Client: The target is a DUF3168 domain-containing protein from Paracoccaceae.

Target sequence: MSFARRWALQVAVVARLRAALTGMGPGGTDLDVHTAPPAERPAVHLRVDGWAVLPRRRAGPGATADSVQSFMVHVFASAVPGTTPAAEATRIQGLALAALEDWQPIPGATGVDHVSSSDAPDQNPATHHAVSRFRIHAGG

Starting binder: EISFEEFLDLLYEIFPDVDLSKEEAFEAFKLVNGLDEELKDELYEAFKKAYERFKRRLRRRRRRR

Predicted complex (target, then binder):
């Protein structure tokens, strides 16, 4: 049931991050984890996007093996009392990595692989924007 | 673990245009919560009620647009 597994993987990742980041924001607040760009950006928040299905093997003409998914976790931090944007984004990025790396999101999937992390430019120069890419193999 | 409504809310947040059957949604729900296939009869009946309530709420919101 590749469709159910695809949906389950994405729900599981977002639910995991929201649960792991409860109370981990500035002053012990919850961190917003968005699945799309928010209309108004909190000073510190995350976004999960960049979902791509990578064909693992072709089964035949026109068939695509739907067994590998990748995604990105973005961390945005701007001015927060008592810390710098870079330090706060790095701290939260570390929490996201700890929550996801090697975690099995659904039965039959591998643990989540951390592929890379990098900084990205942000339209607001006061914002530190960190990006991590992950990959999940959910073979059948 | 997440509830039926939490699961459905998040599923449609991520996939706003998806039109999946209640059976497909339930299979995904079980996977997310690591649930045994042997529990499906009683749990599925409760899930169906939550699914129908959610779908009714979703249609109402879309008609307002």
């Amino acid at each position: 049931m590749s469709f159910a597994r695809r949906w389950a993987l994405q729900v599981a990742v977002v639910a995991r991050l929201r649960a792991a980041l409860t109370g981990m924001g500035p002053g012990g607040t919850d961190l917003d984890v968005h699945t799309a760009p928010p209309a108004e950006r909190p000073a510190v928040h995350l976004r999960v996007d960049g979902w791509a299905v990578l064909p693992r093997r072709r089964a035949g003409p026109g068939a695509t093996a739907d067994s590998v998914q990748s995604f990105m976790v973005h961390v945005f931090a701007s001015a927060v009392p008592g810390t710098t944007p870079a330090a706060e984004a790095t701290r939260i990025q570390g929490l996201a990595l700890a929550a996801l790396e090697d975690w099995q999101p659904i039965p039959g999937a591998t643990g989540v692989d951390h592929v890379s992390s990098s900084d990205a430019p942000d339209q607001n120069p006061a914002t530190h924007h960190a990006v991590s890419r992950f990959r999940i193999h959910a073979g059948g | 673990e997440i509830s039926f409504e939490e699961f459905l809310d998040l599923l449609y947040e991520i996939f706003p245009d998806v039109d999946l059957s209640k059976e497909e949604a339930f299979e995904a729900f079980k996977l997310v919560n690591g649930l045994d296939e042997e529990l499906k009869d009683e749990l599925y009946e409760a899930f169906k009620k939550a699914y129908e309530r959610f779908k009714r709420r979703l249609r109402r919101r879309r008609r307002r647009r």

Consultant: Every structure and effect on binding described here comes from computation, not experiment.

Client: Binder Glu13 contacts target Arg18 and Thr35, and Val32 packs against target Ala8 and Val11. Would E13V/V32D be a predicted step backward?

Consultant: Yes, a large one, with no reliable pose. Losing the Arg18 salt bridge and putting charge against a nonpolar surface could both contribute.

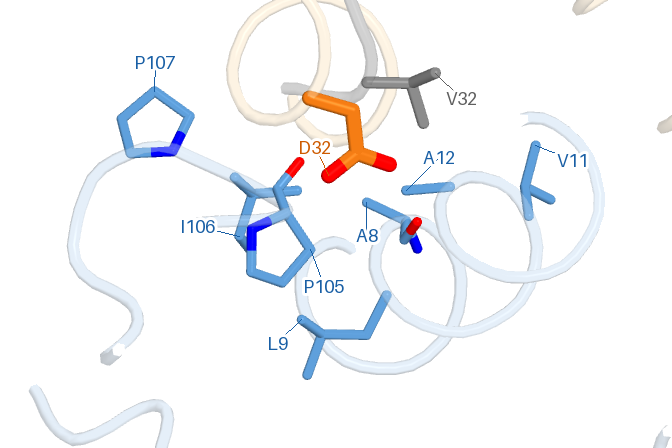
V32D overlaid on the earlier pose near target Ala8 and Val11, with the old side chain gray, the new orange and target residues blue. The close-ups each come from a single predicted structure, whose polar contacts are dashed; the description keeps to bonds found in a majority of the models.

Client: Binder Ile14 touches target Gln10, Val11, Val14 and Thr35. What is the predicted impact of replacing it and Glu13, in E13P/I14N?

Consultant: Binding strength drops sharply. Pro13 only grazes Thr35, Asn14 makes no lasting contact, and binder Phe15 loses its packing. Proline may also distort the first helix.

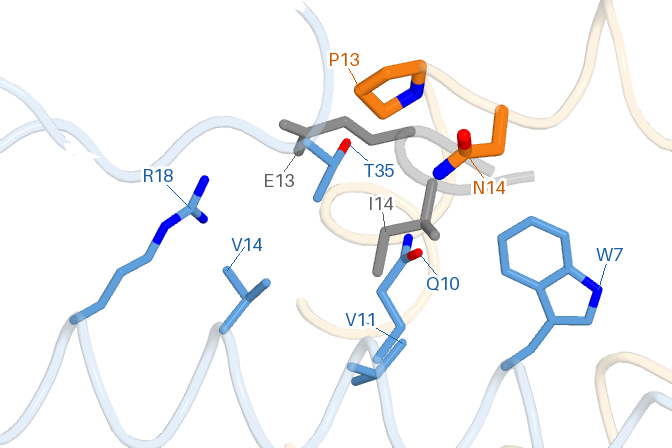
E13P/I14N with target Gln10, Val11, Val14, Arg18 and Thr35.

Client: Binder Ile2 grazes target Val11 and Ala15, Asp19 has no stable contact, and Leu20 meets target Trp7. Would I2L/D19E/L20Y make modelled binding worse or better?

Consultant: Better, so this becomes the reference. Leu2 packs against Ala15, Tyr20 lies against Trp7, and Glu19 stays unengaged. Improved nonpolar fit is plausible, but no single replacement can take the credit.

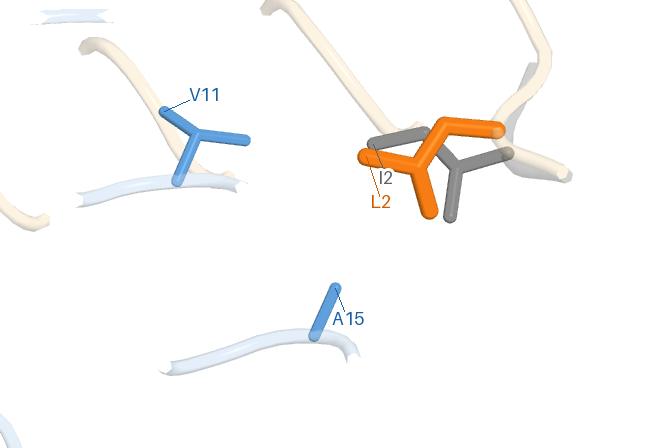
I2L with target Val11 and Ala15.

Client: Binder Leu2 now meets target Ala15, and Glu24 rests on target Trp7. Would L2I/E24L set predicted binding back?

Consultant: No, more like standing still, and the reference stays. Ile2 returns to light contact, while Leu24 still packs against Trp7. That contact apparently needs no charge, though opposing effects could cancel.

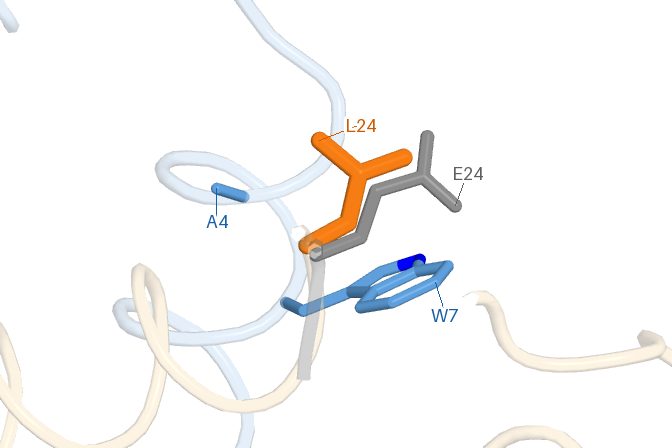
E24L with target Ala4 and Trp7.

Client: Back to binder Ile14, against target Gln10, Val11, Val14 and Thr35. What does I14V do to predicted binding strength?

Consultant: It falls steeply, and the model finds no convincing pose. Valine is only one carbon smaller, which suggests this spot needs isoleucine's full reach.

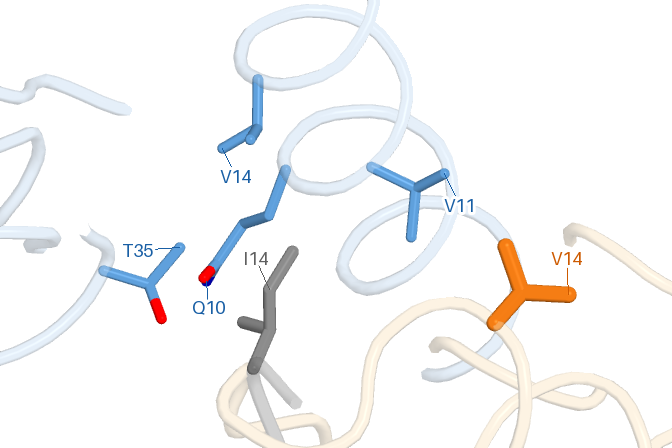
I14V overlaid on the earlier pose with target Gln10, Val11, Val14 and Thr35.

Client: Binder Leu10 covers target Val11, Val14 and Ala15, and Phe15 touches target Trp7 and Gln10. Is L10R/F15W expected to bind worse or better?

Consultant: Much worse. Arg10 keeps only the Val11 packing and approaches target Arg18, which probably repels it. Trp15 hydrogen-bonds to Gln10 and reaches target Trp51, but leaves Trp7.

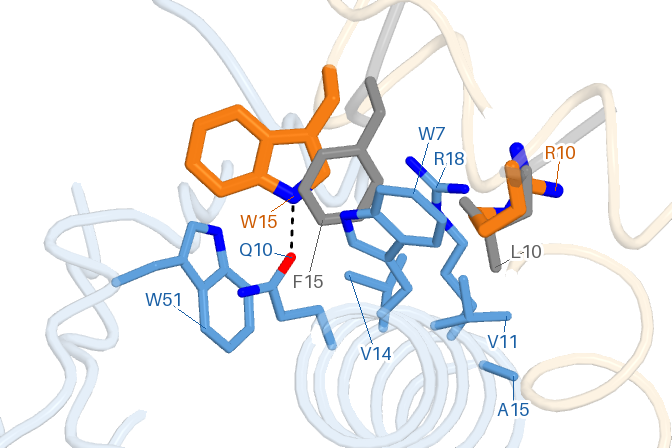
L10R/F15W with target Trp7, Gln10, Val11, Arg18 and Trp51.

Client: Binder Ala28 sits against target Ala4, Trp7 and Ala8, and Leu31 against target Arg5, Ala8 and Ile106. Would A28E/L31S be a step backward in the model?

Consultant: Yes, binding worsens greatly. Glu28 hydrogen-bonds to Ala8's backbone and Ser31 to Arg5, but Glu28 loses Ala4 and Ser31 loses Ala8. The new bonds seem poor compensation for close nonpolar packing.

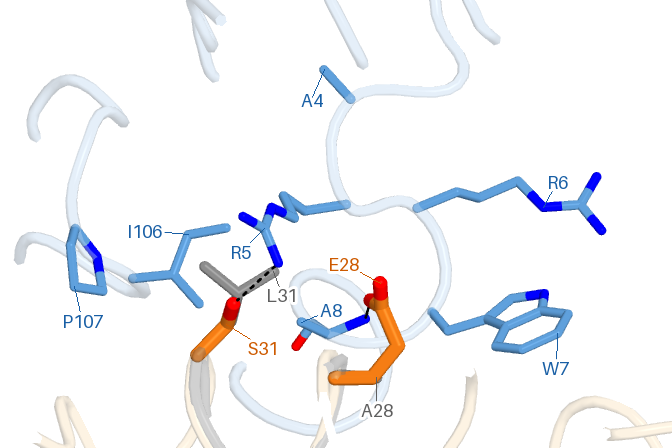
A28E/L31S with target Ala4, Arg5, Trp7, Ala8 and Ile106.

Client: Binder Phe7 touches target Val11, Leu11 touches target Trp7 and Val11, and Val18 touches Trp7. Identify the predicted impact of F7Y/L11R/V18T.

Consultant: A large decrease in binding strength. Tyr7 and Arg11 keep the same partners, while Thr18 disengages. Burying polar groups, especially arginine's charge, may be the cost.

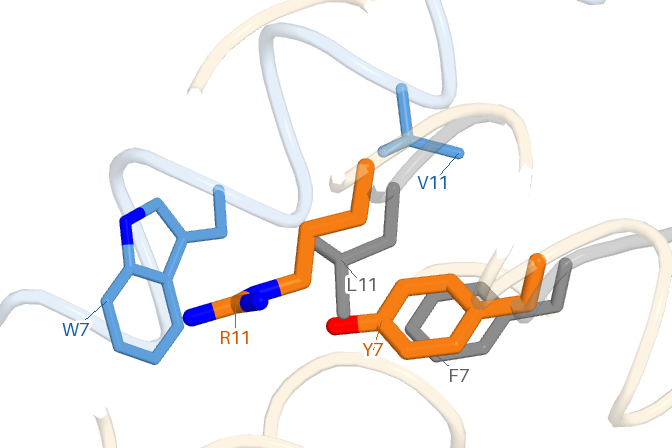
F7Y/L11R with target Trp7 and Val11.

Client: Hypothetically, would V18E alone, at that binder loop position against target Trp7, make binding worse or better?

Consultant: Better, by prediction, and it joins the reference. Glu18 forms a salt bridge with target Arg6 and a hydrogen bond with Trp7. An acid likely suits this positively charged edge.

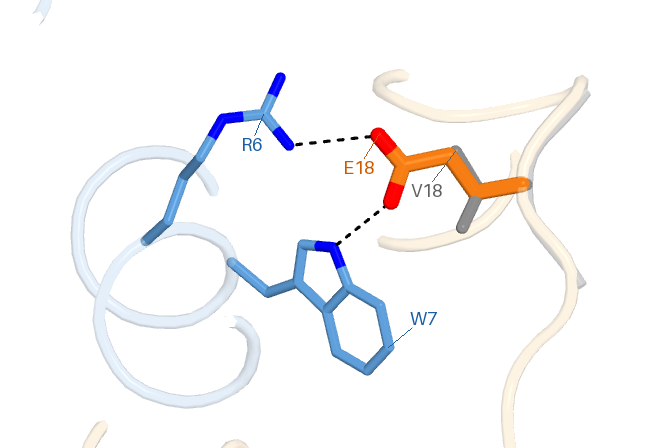
V18E with target Arg6 and Trp7.

Client: Binder Leu2 meets target Ala15, Glu18 pairs with target Arg6 and Trp7, and Glu19 brushes Trp7. Would L2F/E18R/E19I be a computed step backward?

Consultant: Yes, a big one. Phe2 adds target Val11, but Arg18 only skims Trp7 and Ile19 has no lasting contact. Reversing the charge that paired with Arg6 is a likely contributor.

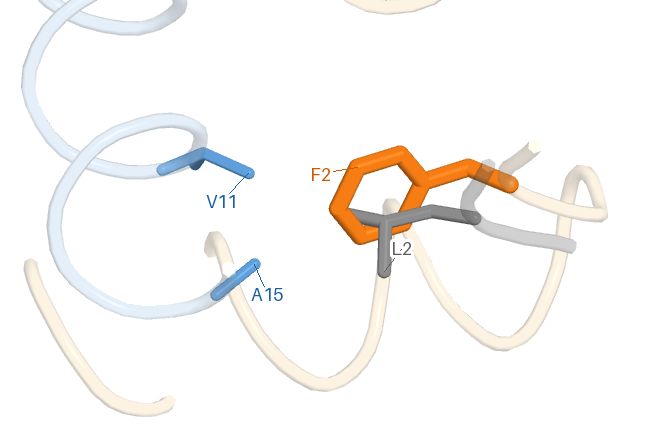
L2F with target Val11 and Ala15.

Client: Binder Glu13 holds target Arg18 and Thr35, while Ala28 faces target Ala4, Trp7 and Ala8. How does E13N/A28Y affect predicted binding strength?

Consultant: It decreases greatly, leaving no trustworthy pose. Asparagine cannot form the salt bridge, and tyrosine probably crowds the space alanine occupies.

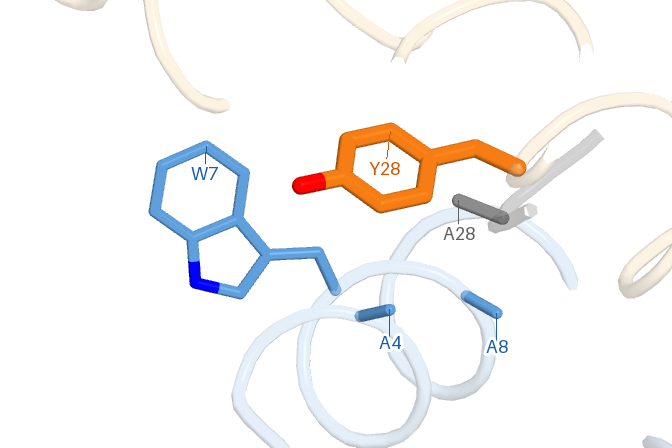
A28Y with target Ala4, Trp7 and Ala8.

Client: Binder Leu11 lies against target Trp7 and Val11, and Glu18 engages target Arg6 and Trp7. Would L11I/E18Y be worse or better in the model?

Consultant: Worse. Ile11 keeps both partners and Tyr18 packs against Trp7, but the salt bridge and hydrogen bond disappear. That loss may explain it, although isoleucine's different shape could matter too.

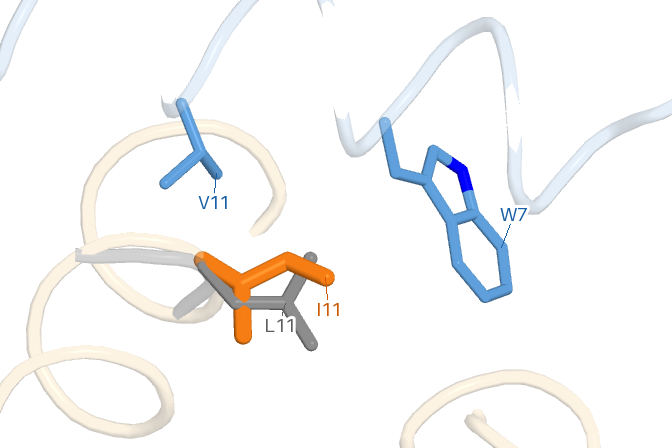
L11I with target Trp7 and Val11.

Client: Binder Phe15 now touches target Arg6, Trp7 and Gln10, and Ala28 touches target Ala4, Trp7 and Ala8. Would F15W/A28M set predicted binding back?

Consultant: Yes, severely, and no dependable pose emerges. Both replacements add bulk, so crowding around Trp7 is a reasonable guess.

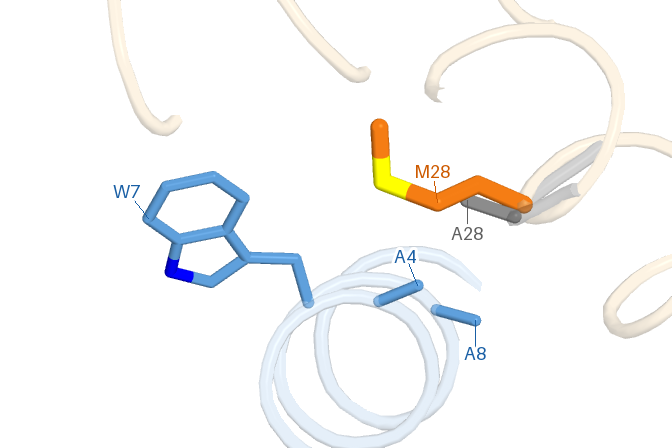
A28M with target Ala4, Trp7 and Ala8.

Client: Binder Lys22, in the second helix, has no stable target contact. What is the expected impact of K22L?

Consultant: Binding strength is essentially unaffected, so the reference keeps lysine. Leu22 also stays clear of the target, presumably why it matters so little.

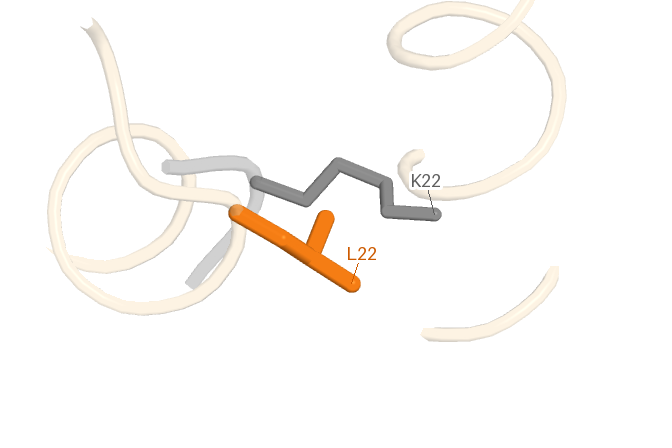
K22L, with no target residue close enough to draw.

Client: Binder Phe7 meets target Val11, Leu10 covers target Val11, Val14 and Ala15, and Leu31 meets target Arg5, Ala8 and Ile106. Would F7R/L10Q/L31E make predicted binding worse or better?

Consultant: Far worse, without a credible pose. Turning these side chains polar or charged likely strips much of the hydrophobic face from both helices.

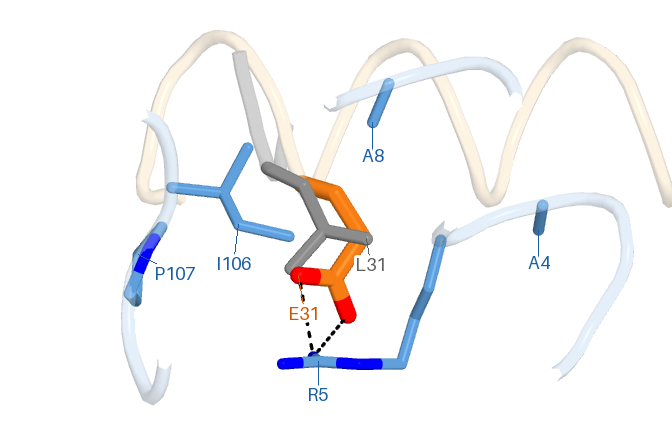
L31E with target Arg5, Ala8 and Ile106.

Client: Binder Leu58 and Arg59, in the third helix, make no lasting target contact. Would L58V/R59E be a predicted step backward?

Consultant: No, a step forward, and both enter the reference. Neither new residue engages the target. Binder Leu11 even loses target Val11, and Glu18 its hydrogen bond to target Trp7, so the contacts do not explain the gain.

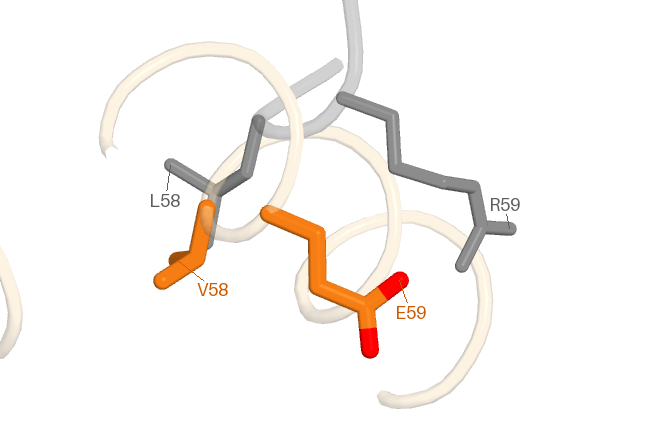
L58V/R59E, with no target residue close enough to draw.

Client: In this reference, binder Phe15 packs against target Trp7 and Gln10. Identify the modelled impact of F15T.

Consultant: Binding strength decreases. Thr15 only brushes those residues, and binder Ala28 loses Trp7, although the Leu11 and Glu18 contacts just lost return. Threonine seems too small to stand in for the ring.

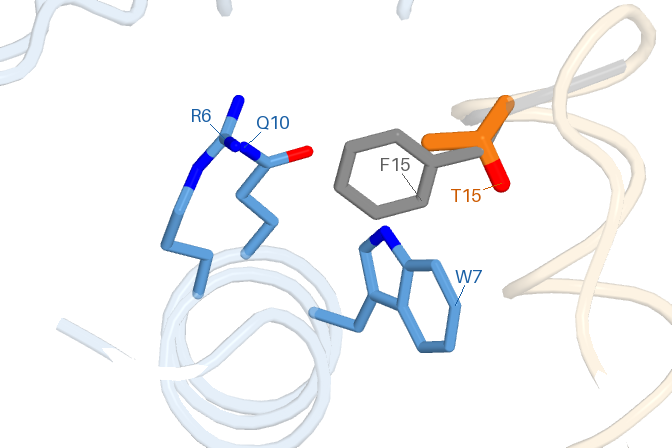
F15T with target Arg6, Trp7 and Gln10.

Client: Binder Leu11 rests on target Trp7, which Ala25 touches lightly. Is L11Y/A25D predicted to bind worse or better?

Consultant: Much worse, with no pose the model trusts. A bulky ring and a new charge beside Trp7 could each disturb the packing.

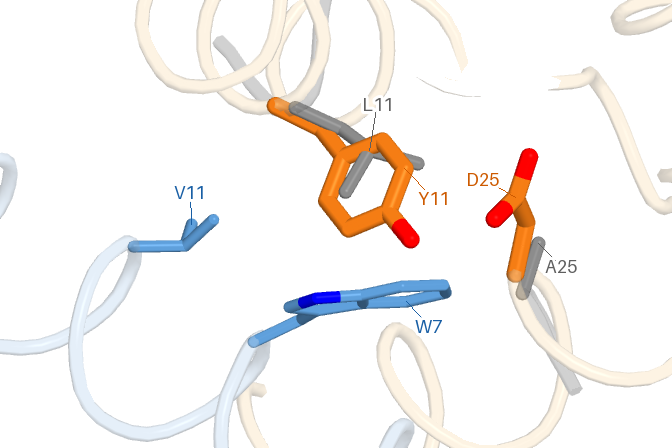
L11Y/A25D with target Trp7 and Val11.

Client: Which design is best overall?

Consultant: The one carrying I2L/V18E/D19E/L20Y/L58V/R59E. It is predicted to bind far better than the start, with a confidently modelled interface.

Final binder: ELSFEEFLDLLYEIFPDEEYSKEEAFEAFKLVNGLDEELKDELYEAFKKAYERFKRRVERRRRRR

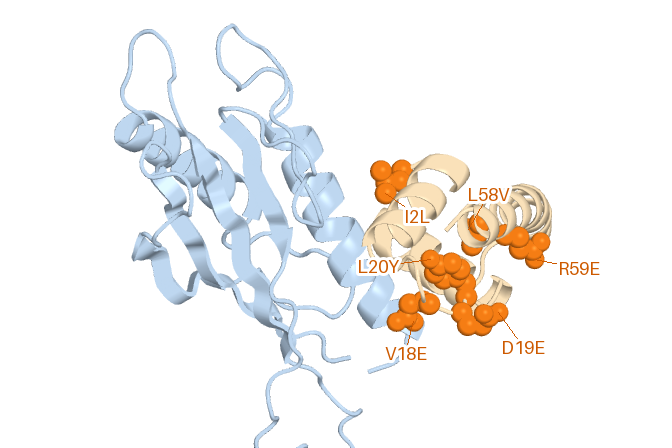
The final complex, with the target pale blue, the binder pale orange and side chains that differ from the start as orange spheres.

Client: What does this target want from a binder?

Consultant: The predictions favor a close-fitting nonpolar face along the target helix bearing Trp7, Ala8, Val11, Val14 and Ala15. On the binder, the clearest evidence supports isoleucine at 14 over valine, and phenylalanine at 15 over threonine. Phe7, Leu10, Leu11, Leu31 and Val32 complete that face around a small Ala28, though these are only replaced in combination. Leu2 and Tyr20 extend the packing.

They also favor acids at the edges: binder Glu18 for target Arg6 and, on less direct evidence, Glu13 for target Arg18. They disfavor polar or charged groups within the nonpolar face, positive charge near those arginines, and extra bulk at binder positions 15 and 28.